Antibody design against a recombinase-like domain-containing protein

Target, a recombinase-like domain-containing protein from Enterobacterales, possibly a single domain of it: MIWQTRARVPDGFETSLVAALEEIFEQGAEELEQIVSALNQRRLFDRSGQPWNEATFREFLHVNGF

Starting antibody Fv, with each chain numbered sequentially: VH: QVQLVQSGAEVKKPGSSVKVSCKASGGTLSNHIVSWVRQAPGQGLEWMGWIRVSRGNTNYAQKFQGRVIITADESSNTAYMELNSLKSEDTAVYYCAKNGGDGPTLPSLFLAGVYDIWGQGTMVTVSS VL: DIVLTQTPLSLPVSLGDQASISCRSSQSVDPEDIFTFFHWYLQKPGQSPKLLIYKISDRFSGVPDRFSGSGSGTDFTLKISRVEAEDLGVYFCSQSYVYRRVTFGAGTKLELK

Predicted complex (target, then binder):
């Protein structure tokens, strides 16, 4: 059985972001605003070092195929 | 590549407990979530809870909160589900299942509620 | 809690028929929701469930193209363009919010007339 696996290994940014998102969802976040606020409170900013907003986070997910 | 093999069938009396094991081969569970789902005879599927194996954190369905304990042992590549205070209504096949994806990645996060690999099931019969 | 209602509960068919199975969610999914997904599983007699369709319409590896999924809002559908003997069994829809709130429908038994 085969998923559409990635051609490359995720970098440290992606690994850190995924770990944080899992914790944020476990804590009950259900809205994009809650997710973005939680990421910024953890100082887990975008690749350019800027705090997230709903638009930039949604665009980031869209660019990564979501 | 990952295969999940569960412990054998069990017959239990009301009021007792059961602990079902789920051992993985062909890959590690450390990067994955393992979920437990049961199916009473002739009935549908009922989600019980999950564990993130590497961190040990769990989430349980409200119906089973207080009766179910899900654990994992990274060194043996095995997850466990314990159900306490058994009743005849707990007679079911208990499945373990792995979340989708190939590790802690963005695509895998959005596949986390999808179960791509299932154990063979463990029949637990609760009767006097 | 979210309830998934499948219809029909039993679907008798002849081989070669087109089949359609519906799943209705008790809560409408916002089109902007990027974390809630619908999936379909098949459980053949004596077997564990197996994933067919994830994220509404994506076929899992090895699933034939005669299977298709669609839907939005509260209403989701699995279609089989030409039923084959290996397609018989019980079909379950499922809804998830990431890895939390996983829920299953009661199942639809696809069986020969």
């Amino acid at each position: 059985m085969i998923w559409q696996t990635r051609a490359r290994v995720p970098d440290g940014f992606e690994t850190s972001l995924v770990a944080a998102l899992e914790e944020i969802f476990e804590q009950g976040a259900e809205e994009l605003e809650q997710i973005v606020s939680a990421l910024n409170q953890r100082r887990l900013f975008d690749r350019s070092g800027q705090p997230w907003n709903e638009a930039t986070f949604r665009e980031f997910l869209h660019v990564n195929g979501f | 590549q990952v295969q999940l093999v569960q412990s054998g069938a069990e017959v239990k009396k009301p009021g007792s407990s059961v602990k079902v094991s789920c051992k993985a081969s062909g890959g590690t569970l450390s990067n994955h979530i393992v979920s437990w789902v049961r199916q009473a005879p002739g009935q549908g599927l009922e989600w019980m809870g999950w564990i993130r194996v590497s961190r040990g954190n769990t989430n349980y369905a409200q119906k089973f909160q207080g009766r179910v304990i899900i654990t994992a042992d990274e060194s043996s590549n095995t997850a466990y589900m314990e159900l306490n205070s058994l009743k005849s209504e707990d007679t079911a096949v208990y499945y373990c299942a792995k979340n989708g994806g190939d590790g802690p990645t963005l695509p895998s996060l959005f596949l986390a509620g999808v179960y791509d690999i299932w154990g063979q099931g463990t029949m637990v019969t609760v009767s006097s | 809690d979210i309830v998934l209602t499948q219809t029909p509960l039993s679907l008798p068919v002849s081989l070669g028929d087109q089949a359609s199975i519906s799943c209705r969610s008790s809560q409408s999914v916002d089109p902007e929701d990027i974390f809630t997904f619908f999936h379909w599983y098949l459980q053949k007699p004596g077997q564990s469930p197996k994933l067919l369709i994830y994220k509404i319409s994506d076929r899992f590896s090895g699933v034939p193209d005669r299977f298709s999924g669609s839907g939005s809002g509260t209403d989701f559908t699995l279609k089989i363009s030409r039923v084959e003997a290996e397609d018989l069994g019980v079909y379950f829809c499922s809804q998830s919010y990431v890895y939390r709130r996983v829920t299953f429908g009661a199942g639809t038994k696809l069986e020969l007339k």

The site is largely helical. It combines hydrophobic target residues, including V18, L21, F25, L61 and F66, with the acidic E22, E26 and E30. The starting antibody meets it mainly through CDR-H2, CDR-H3, CDR-L1 and CDR-L3. All structures and outcomes here come from a structure prediction model, not from measurement, and real binding may differ. Each candidate is one edit of the parent sequence, meaning the best design so far.

1. Problem: Heavy-chain W50 in CDR-H2 rests against target E26. What does W50R do?

Solution: Predicted affinity increases, and this candidate becomes the parent sequence. The arginine only grazes E26 in this model, while heavy-chain L109 gains contact with target V18 and heavy-chain L111 with target F66. Removing the bulky ring may let the interface settle differently.

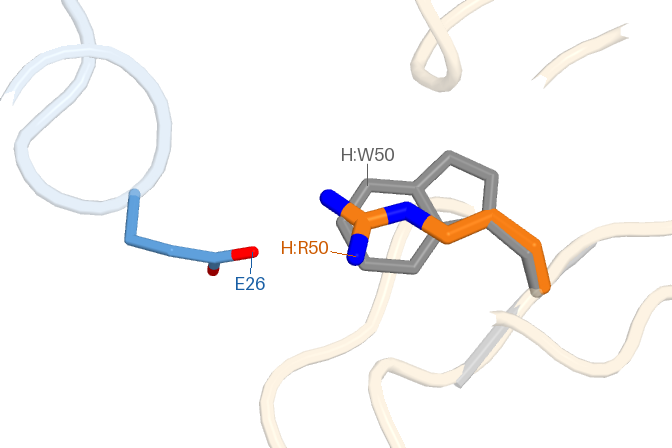
Heavy-chain W50R near target E26, with the old binder laid onto the new pose, the old side chain gray, the new one orange and target residues blue. These views use one predicted model apiece and draw its polar contacts as dashes; the text counts only contacts that most of the models share.

2. Problem: Heavy-chain G101 in CDR-H3 lightly brushes target M1 and W3. How does G101E fare?

Solution: It is superior by the score and is carried forward. The glutamate only skims target W3 and T5, so its own contacts do not explain the gain. Heavy-chain P104 now meets target V18, perhaps because replacing the flexible glycine steadies the loop.

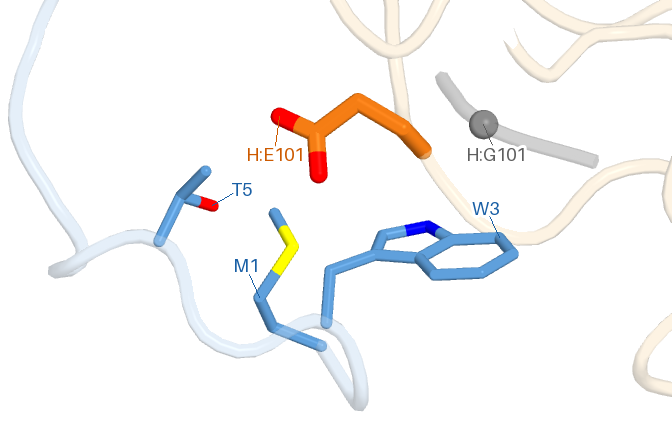
Heavy-chain G101E with target M1, W3 and T5.

3. Problem: Light-chain S61 in CDR-L2 lies against target I2. Does S61T matter?

Solution: The edit is predicted to be neutral, so the parent sequence stands. Threonine hydrogen-bonds to the backbone of target M1, apparently an even trade at the target's N-terminus.

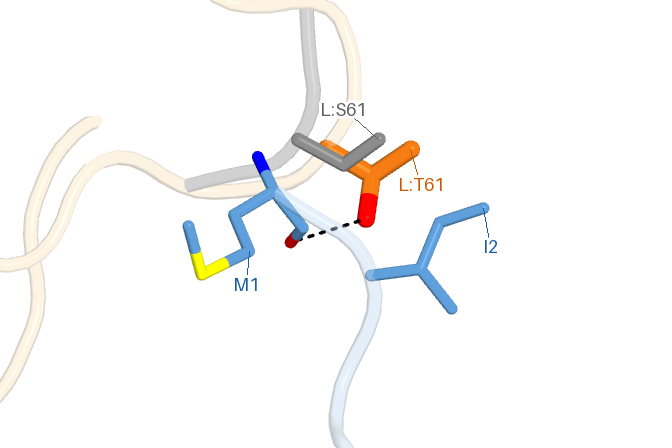
Light-chain S61T with target M1 and I2.

4. Problem: In the parent sequence as now modelled, heavy-chain R50 forms a salt bridge with target E26. What follows from R50L?

Solution: Predicted affinity is about the same, and R50 stays. Leucine makes no lasting contact, but heavy-chain R52 takes up a salt bridge to E26. A neighbor can evidently supply the charge, which suggests that the earlier gain owes more to losing tryptophan than to adding arginine.

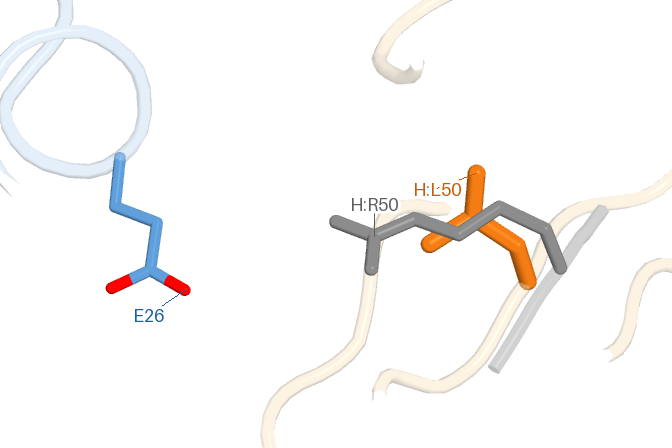
Heavy-chain R50L with target E26.

5. Problem: Light-chain P31 in CDR-L1 makes a backbone hydrogen bond to target R58. What is the effect of P31W?

Solution: The calculation has no real preference, and proline stays. Tryptophan lies against target F25, L32, I35 and L61 and hydrogen-bonds to the E30 backbone. However, the pose shifts, and heavy-chain L109 and F110 lose target V18 and L21, respectively. These losses probably cancel the new packing.

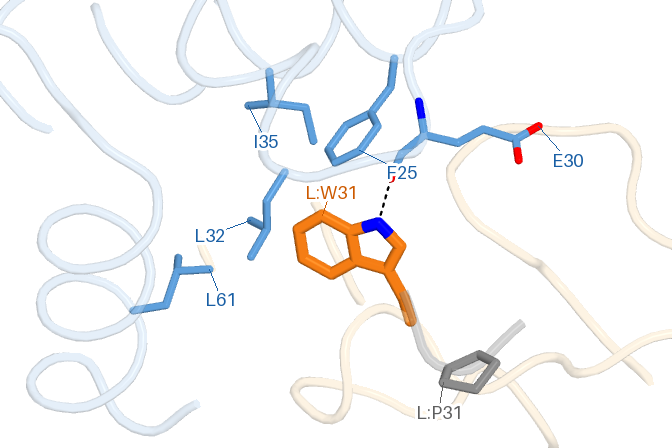
Light-chain P31W with target F25, E30, L32, I35 and L61, the old binder laid onto the new pose.

6. Problem: Heavy-chain T105 in CDR-H3 touches target P10. How does T105S compare?

Solution: It is level by the score and is not adopted. Serine keeps the P10 contact and adds a hydrogen bond to target R6. Neither that bond nor threonine's methyl group seems to count for much.

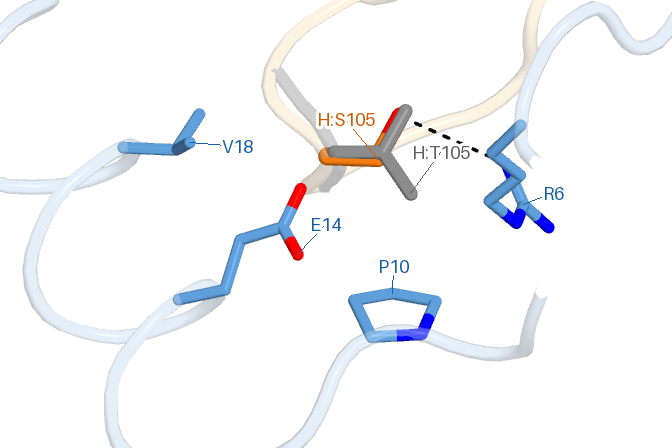
Heavy-chain T105S with target R6, P10, E14 and V18.

7. Problem: Heavy-chain L109 in CDR-H3 nestles among target V18, L21, E22 and F25. What happens with L109Y?

Solution: Predicted affinity decreases sharply, so leucine remains. Tyrosine touches the same residues, but heavy-chain F110 loses target F25 and heavy-chain P104 loses target V18. The larger, more polar ring probably fits this helical surface poorly and displaces its neighbors.

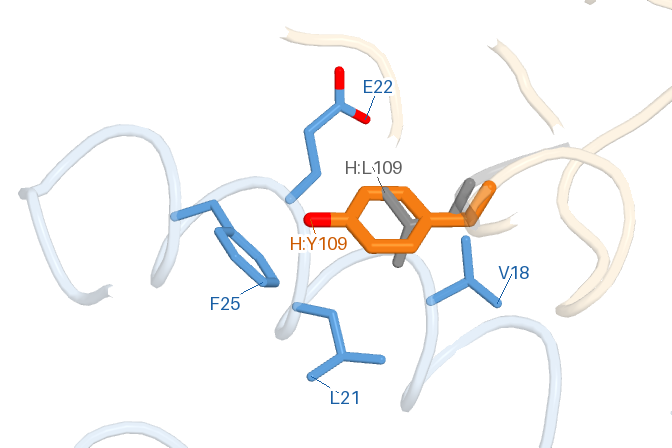
Heavy-chain L109Y with target V18, L21, E22 and F25.

8. Problem: Light-chain Y99 in CDR-L3 lies along target E22, F25 and E26, hydrogen-bonding to E26 and the E22 backbone. What does Y99R bring?

Solution: The calculation disfavors it, and it is dropped. Arginine contacts target F25 and G28 and bonds to the F25 backbone, but forms no salt bridge despite the nearby glutamates. Tyrosine's flat ring and hydroxyl seem to suit this spot better than a positive charge.

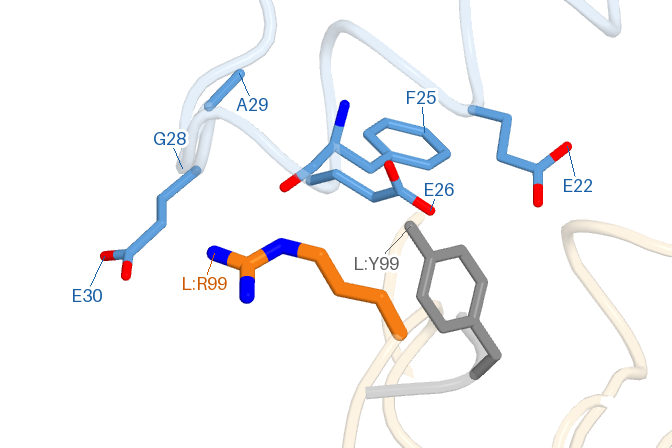
Light-chain Y99R with target E22, F25, E26 and G28.

9. Problem: Heavy-chain T105 still sits against target P10. How does T105K fare?

Solution: This candidate is inferior by the score and is set aside. Lysine retains P10, but heavy-chain P104 and L109 both lose target V18. Since serine is tolerated, lysine's length, or its charge near target R6 and R8, may be what disturbs the loop.

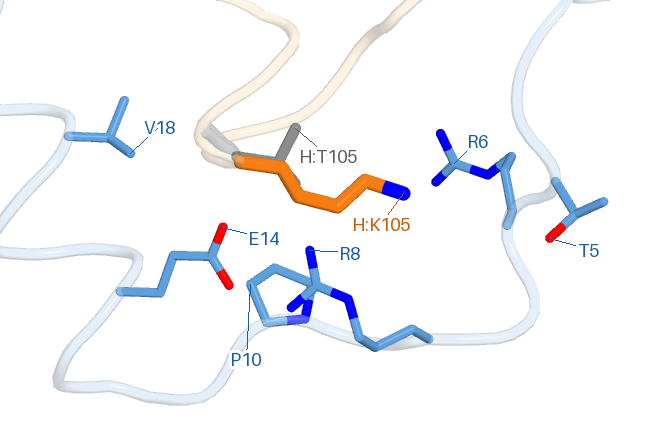
Heavy-chain T105K with target R6, R8, P10 and V18.

10. Problem: Light-chain R100 in CDR-L3 forms a salt bridge with target E30 and a hydrogen bond to the target's F25 backbone. What does R100P do?

Solution: It is predicted to be deleterious, and arginine is kept. Proline has no persistent contact with the target. Losing both polar links is the likely cost, though proline may also constrain the loop.

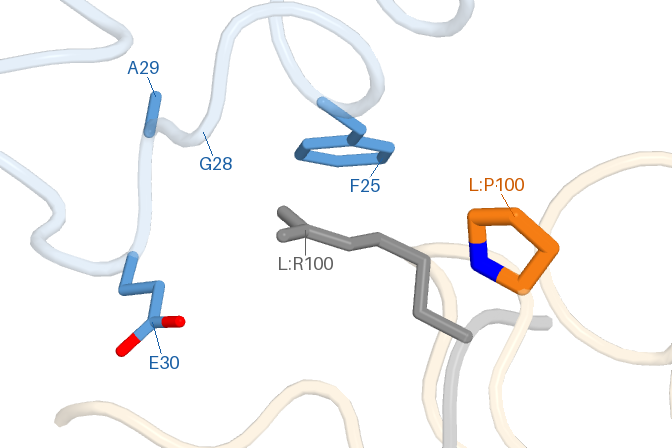
Light-chain R100P with target F25, G28, A29 and E30.

11. Problem: Light-chain Y97 in CDR-L3 leans on target E30 and hydrogen-bonds to its backbone. What comes of Y97F?

Solution: The calculation favors it, making it the new parent sequence. Phenylalanine gives up the hydrogen bond but stays against E30 and now reaches target F25, as does the side chain of light-chain R100. Without the hydroxyl, the ring can probably settle closer to this hydrophobic residue.

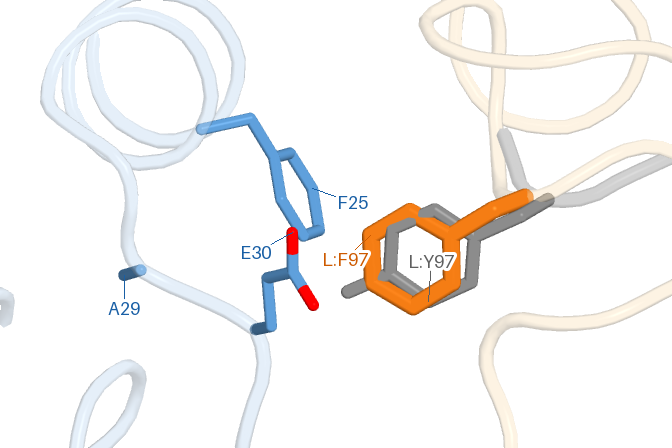
Light-chain Y97F with target F25, A29 and E30.

12. Problem: Heavy-chain F110 in CDR-H3 spans target L21, F25, L61 and F66. How does F110I compare?

Solution: Predicted affinity decreases, so F110 stays. Isoleucine holds on to F66 alone. Although hydrophobic, it appears too short to bridge the surface that the ring covers.

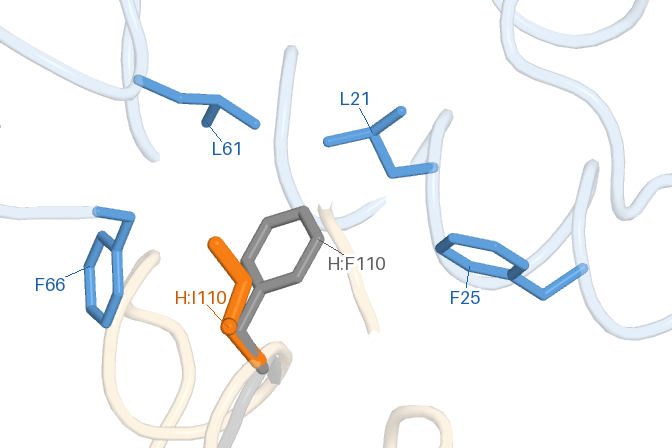
Heavy-chain F110I with target L21, F25, L61 and F66.

13. Problem: Heavy-chain L111 in CDR-H3 rests on target F66. What is the effect of L111I?

Solution: The edit is strongly disfavored by the calculation and is discarded. Isoleucine scarcely reaches F66, and contacts with target T15 and R58 vanish elsewhere. Branching next to the backbone may alter the loop's shape, though the contacts only partly explain so large a drop.

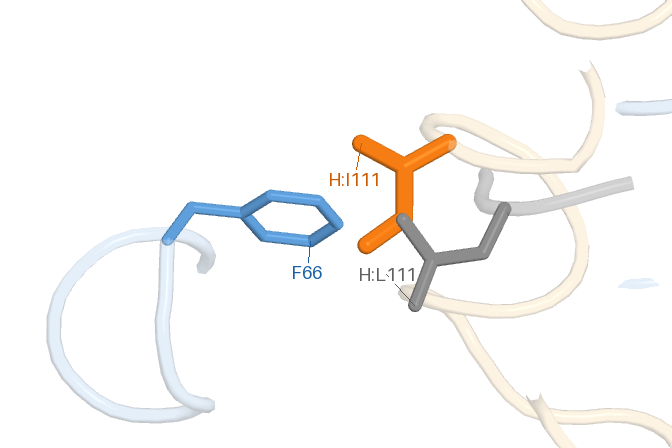
Heavy-chain L111I with target F66.

14. Problem: Light-chain F97 sits against target F25 and E30. What happens with F97L?

Solution: The candidate is inferior by the score, leaving F97 in place. Leucine maintains neither contact. Taken with the tyrosine result, this suggests that the position needs an aromatic ring's reach, preferably without a polar tip.

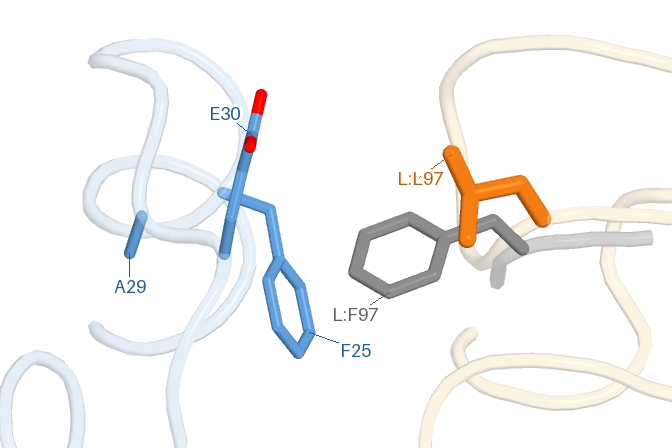
Light-chain F97L with target F25, A29 and E30.

15. Problem: Light-chain F35 in CDR-L1 is surrounded by target F25, L32, I35 and F57. What does F35H do?

Solution: Predicted affinity decreases greatly, and the edit is not kept. Histidine leaves that cluster to lie against target E30 and bond to its backbone, while light-chain F97 loses target F25. A polar ring seems a poor match for so hydrophobic a patch.

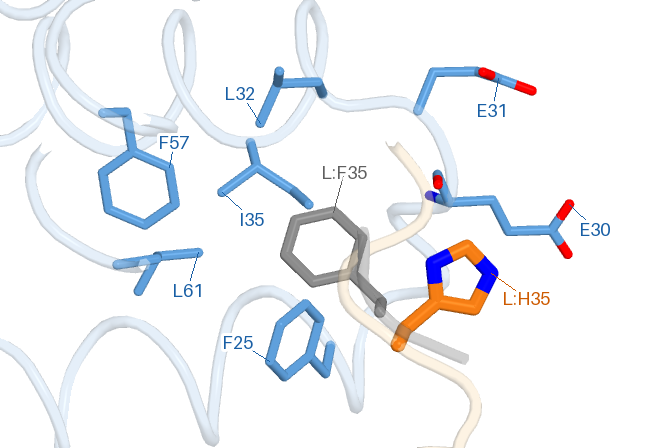
Light-chain F35H with target F25, E30, L32, I35 and F57.

16. Problem: Light-chain P31 makes only glancing contact with target R58 in the present parent sequence. How does P31T fare?

Solution: It is predicted to be neutral, and the parent sequence is unchanged. Threonine makes no consistent target contact. With tryptophan also neutral, this position appears permissive.

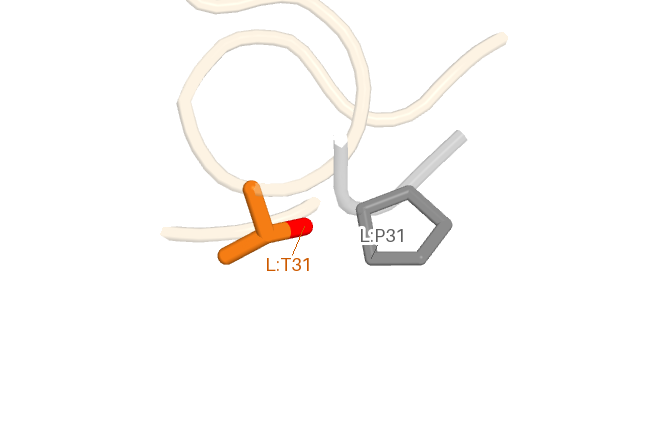
Light-chain P31T, with no target residue close enough to be drawn.

17. Problem: Light-chain F37 in CDR-L1 meets target F66. What follows from F37Q?

Solution: The edit is predicted to be highly deleterious, so phenylalanine remains. Glutamine hardly contacts F66, and light-chain I34 and F35 lose target R58 and F57, respectively. The ring probably both covers F66 and supports the surrounding loop.

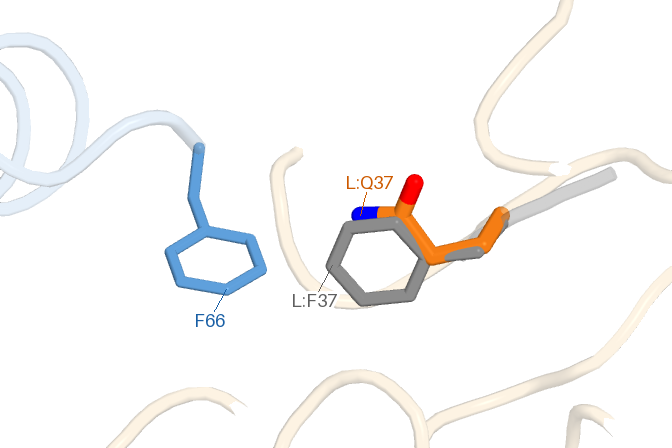
Light-chain F37Q with target F66.

18. Problem: Heavy-chain T105 touches target P10 in the parent sequence that now carries light-chain F97. What does T105S do in this setting?

Solution: Predicted affinity is again essentially unchanged, and threonine stays. Serine keeps P10, this time without the bond to target R6. Either small hydroxyl side chain seems adequate.

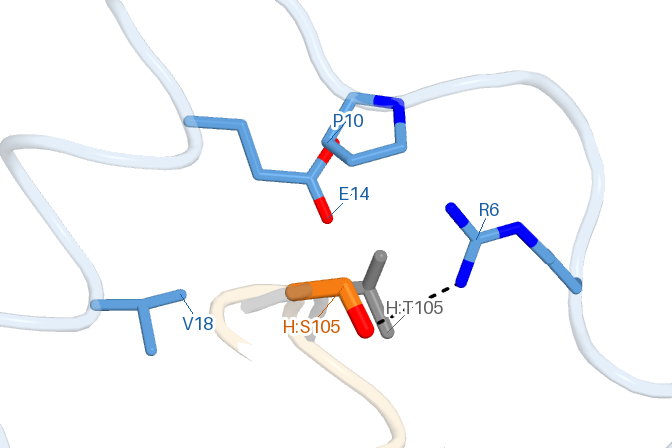
Heavy-chain T105S with target R6, P10, E14 and V18.

The best design overall carries heavy-chain W50R and G101E and light-chain Y97F. It is far superior to the start by the score, although its predicted interface is only moderately confident.

Final sequence: VH: QVQLVQSGAEVKKPGSSVKVSCKASGGTLSNHIVSWVRQAPGQGLEWMGRIRVSRGNTNYAQKFQGRVIITADESSNTAYMELNSLKSEDTAVYYCAKNGEDGPTLPSLFLAGVYDIWGQGTMVTVSS VL: DIVLTQTPLSLPVSLGDQASISCRSSQSVDPEDIFTFFHWYLQKPGQSPKLLIYKISDRFSGVPDRFSGSGSGTDFTLKISRVEAEDLGVYFCSQSFVYRRVTFGAGTKLELK

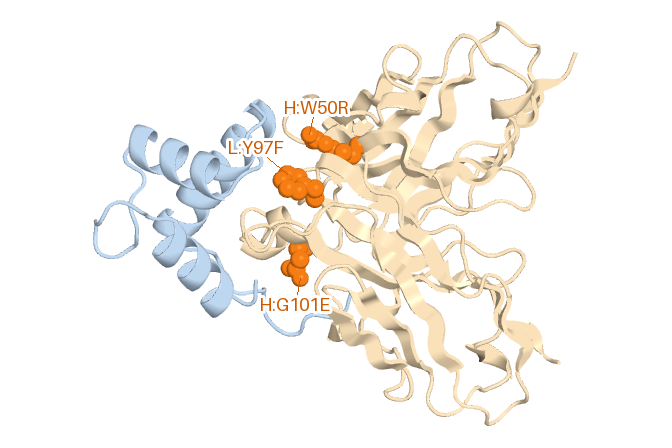
The whole final complex, with the target pale blue, the binder pale orange and side chains that differ from the start as orange spheres.

What does this target want from a binder? The predictions favor closely fitted hydrophobic side chains over target V18, L21, F25, L32, I35, F57, L61 and F66. On the heavy chain, that means leucine at 109 and 111 and phenylalanine at 110. On the light chain, it means phenylalanine at 35, 37 and 97. Heavy-chain L106 also makes broad contact but is untested.

Along the acidic edge formed by target E22, E26 and E30, the calculation favors light-chain Y99 for packing and hydrogen bonds and light-chain R100 for its salt bridge and backbone bond. It prefers arginine to tryptophan at heavy-chain 50, where leucine does about as well, and glutamate to glycine at heavy-chain 101. Threonine or serine suits heavy-chain 105, and light-chain 31 and 61 tolerate the edits tried.

The predictions argue against polar replacements in the hydrophobic patch, against changing the size or branching of heavy-chain 109 to 111, and against adding positive charge at light-chain 99 or heavy-chain 105. In these models, a new contact is seldom worth having if it displaces existing packing.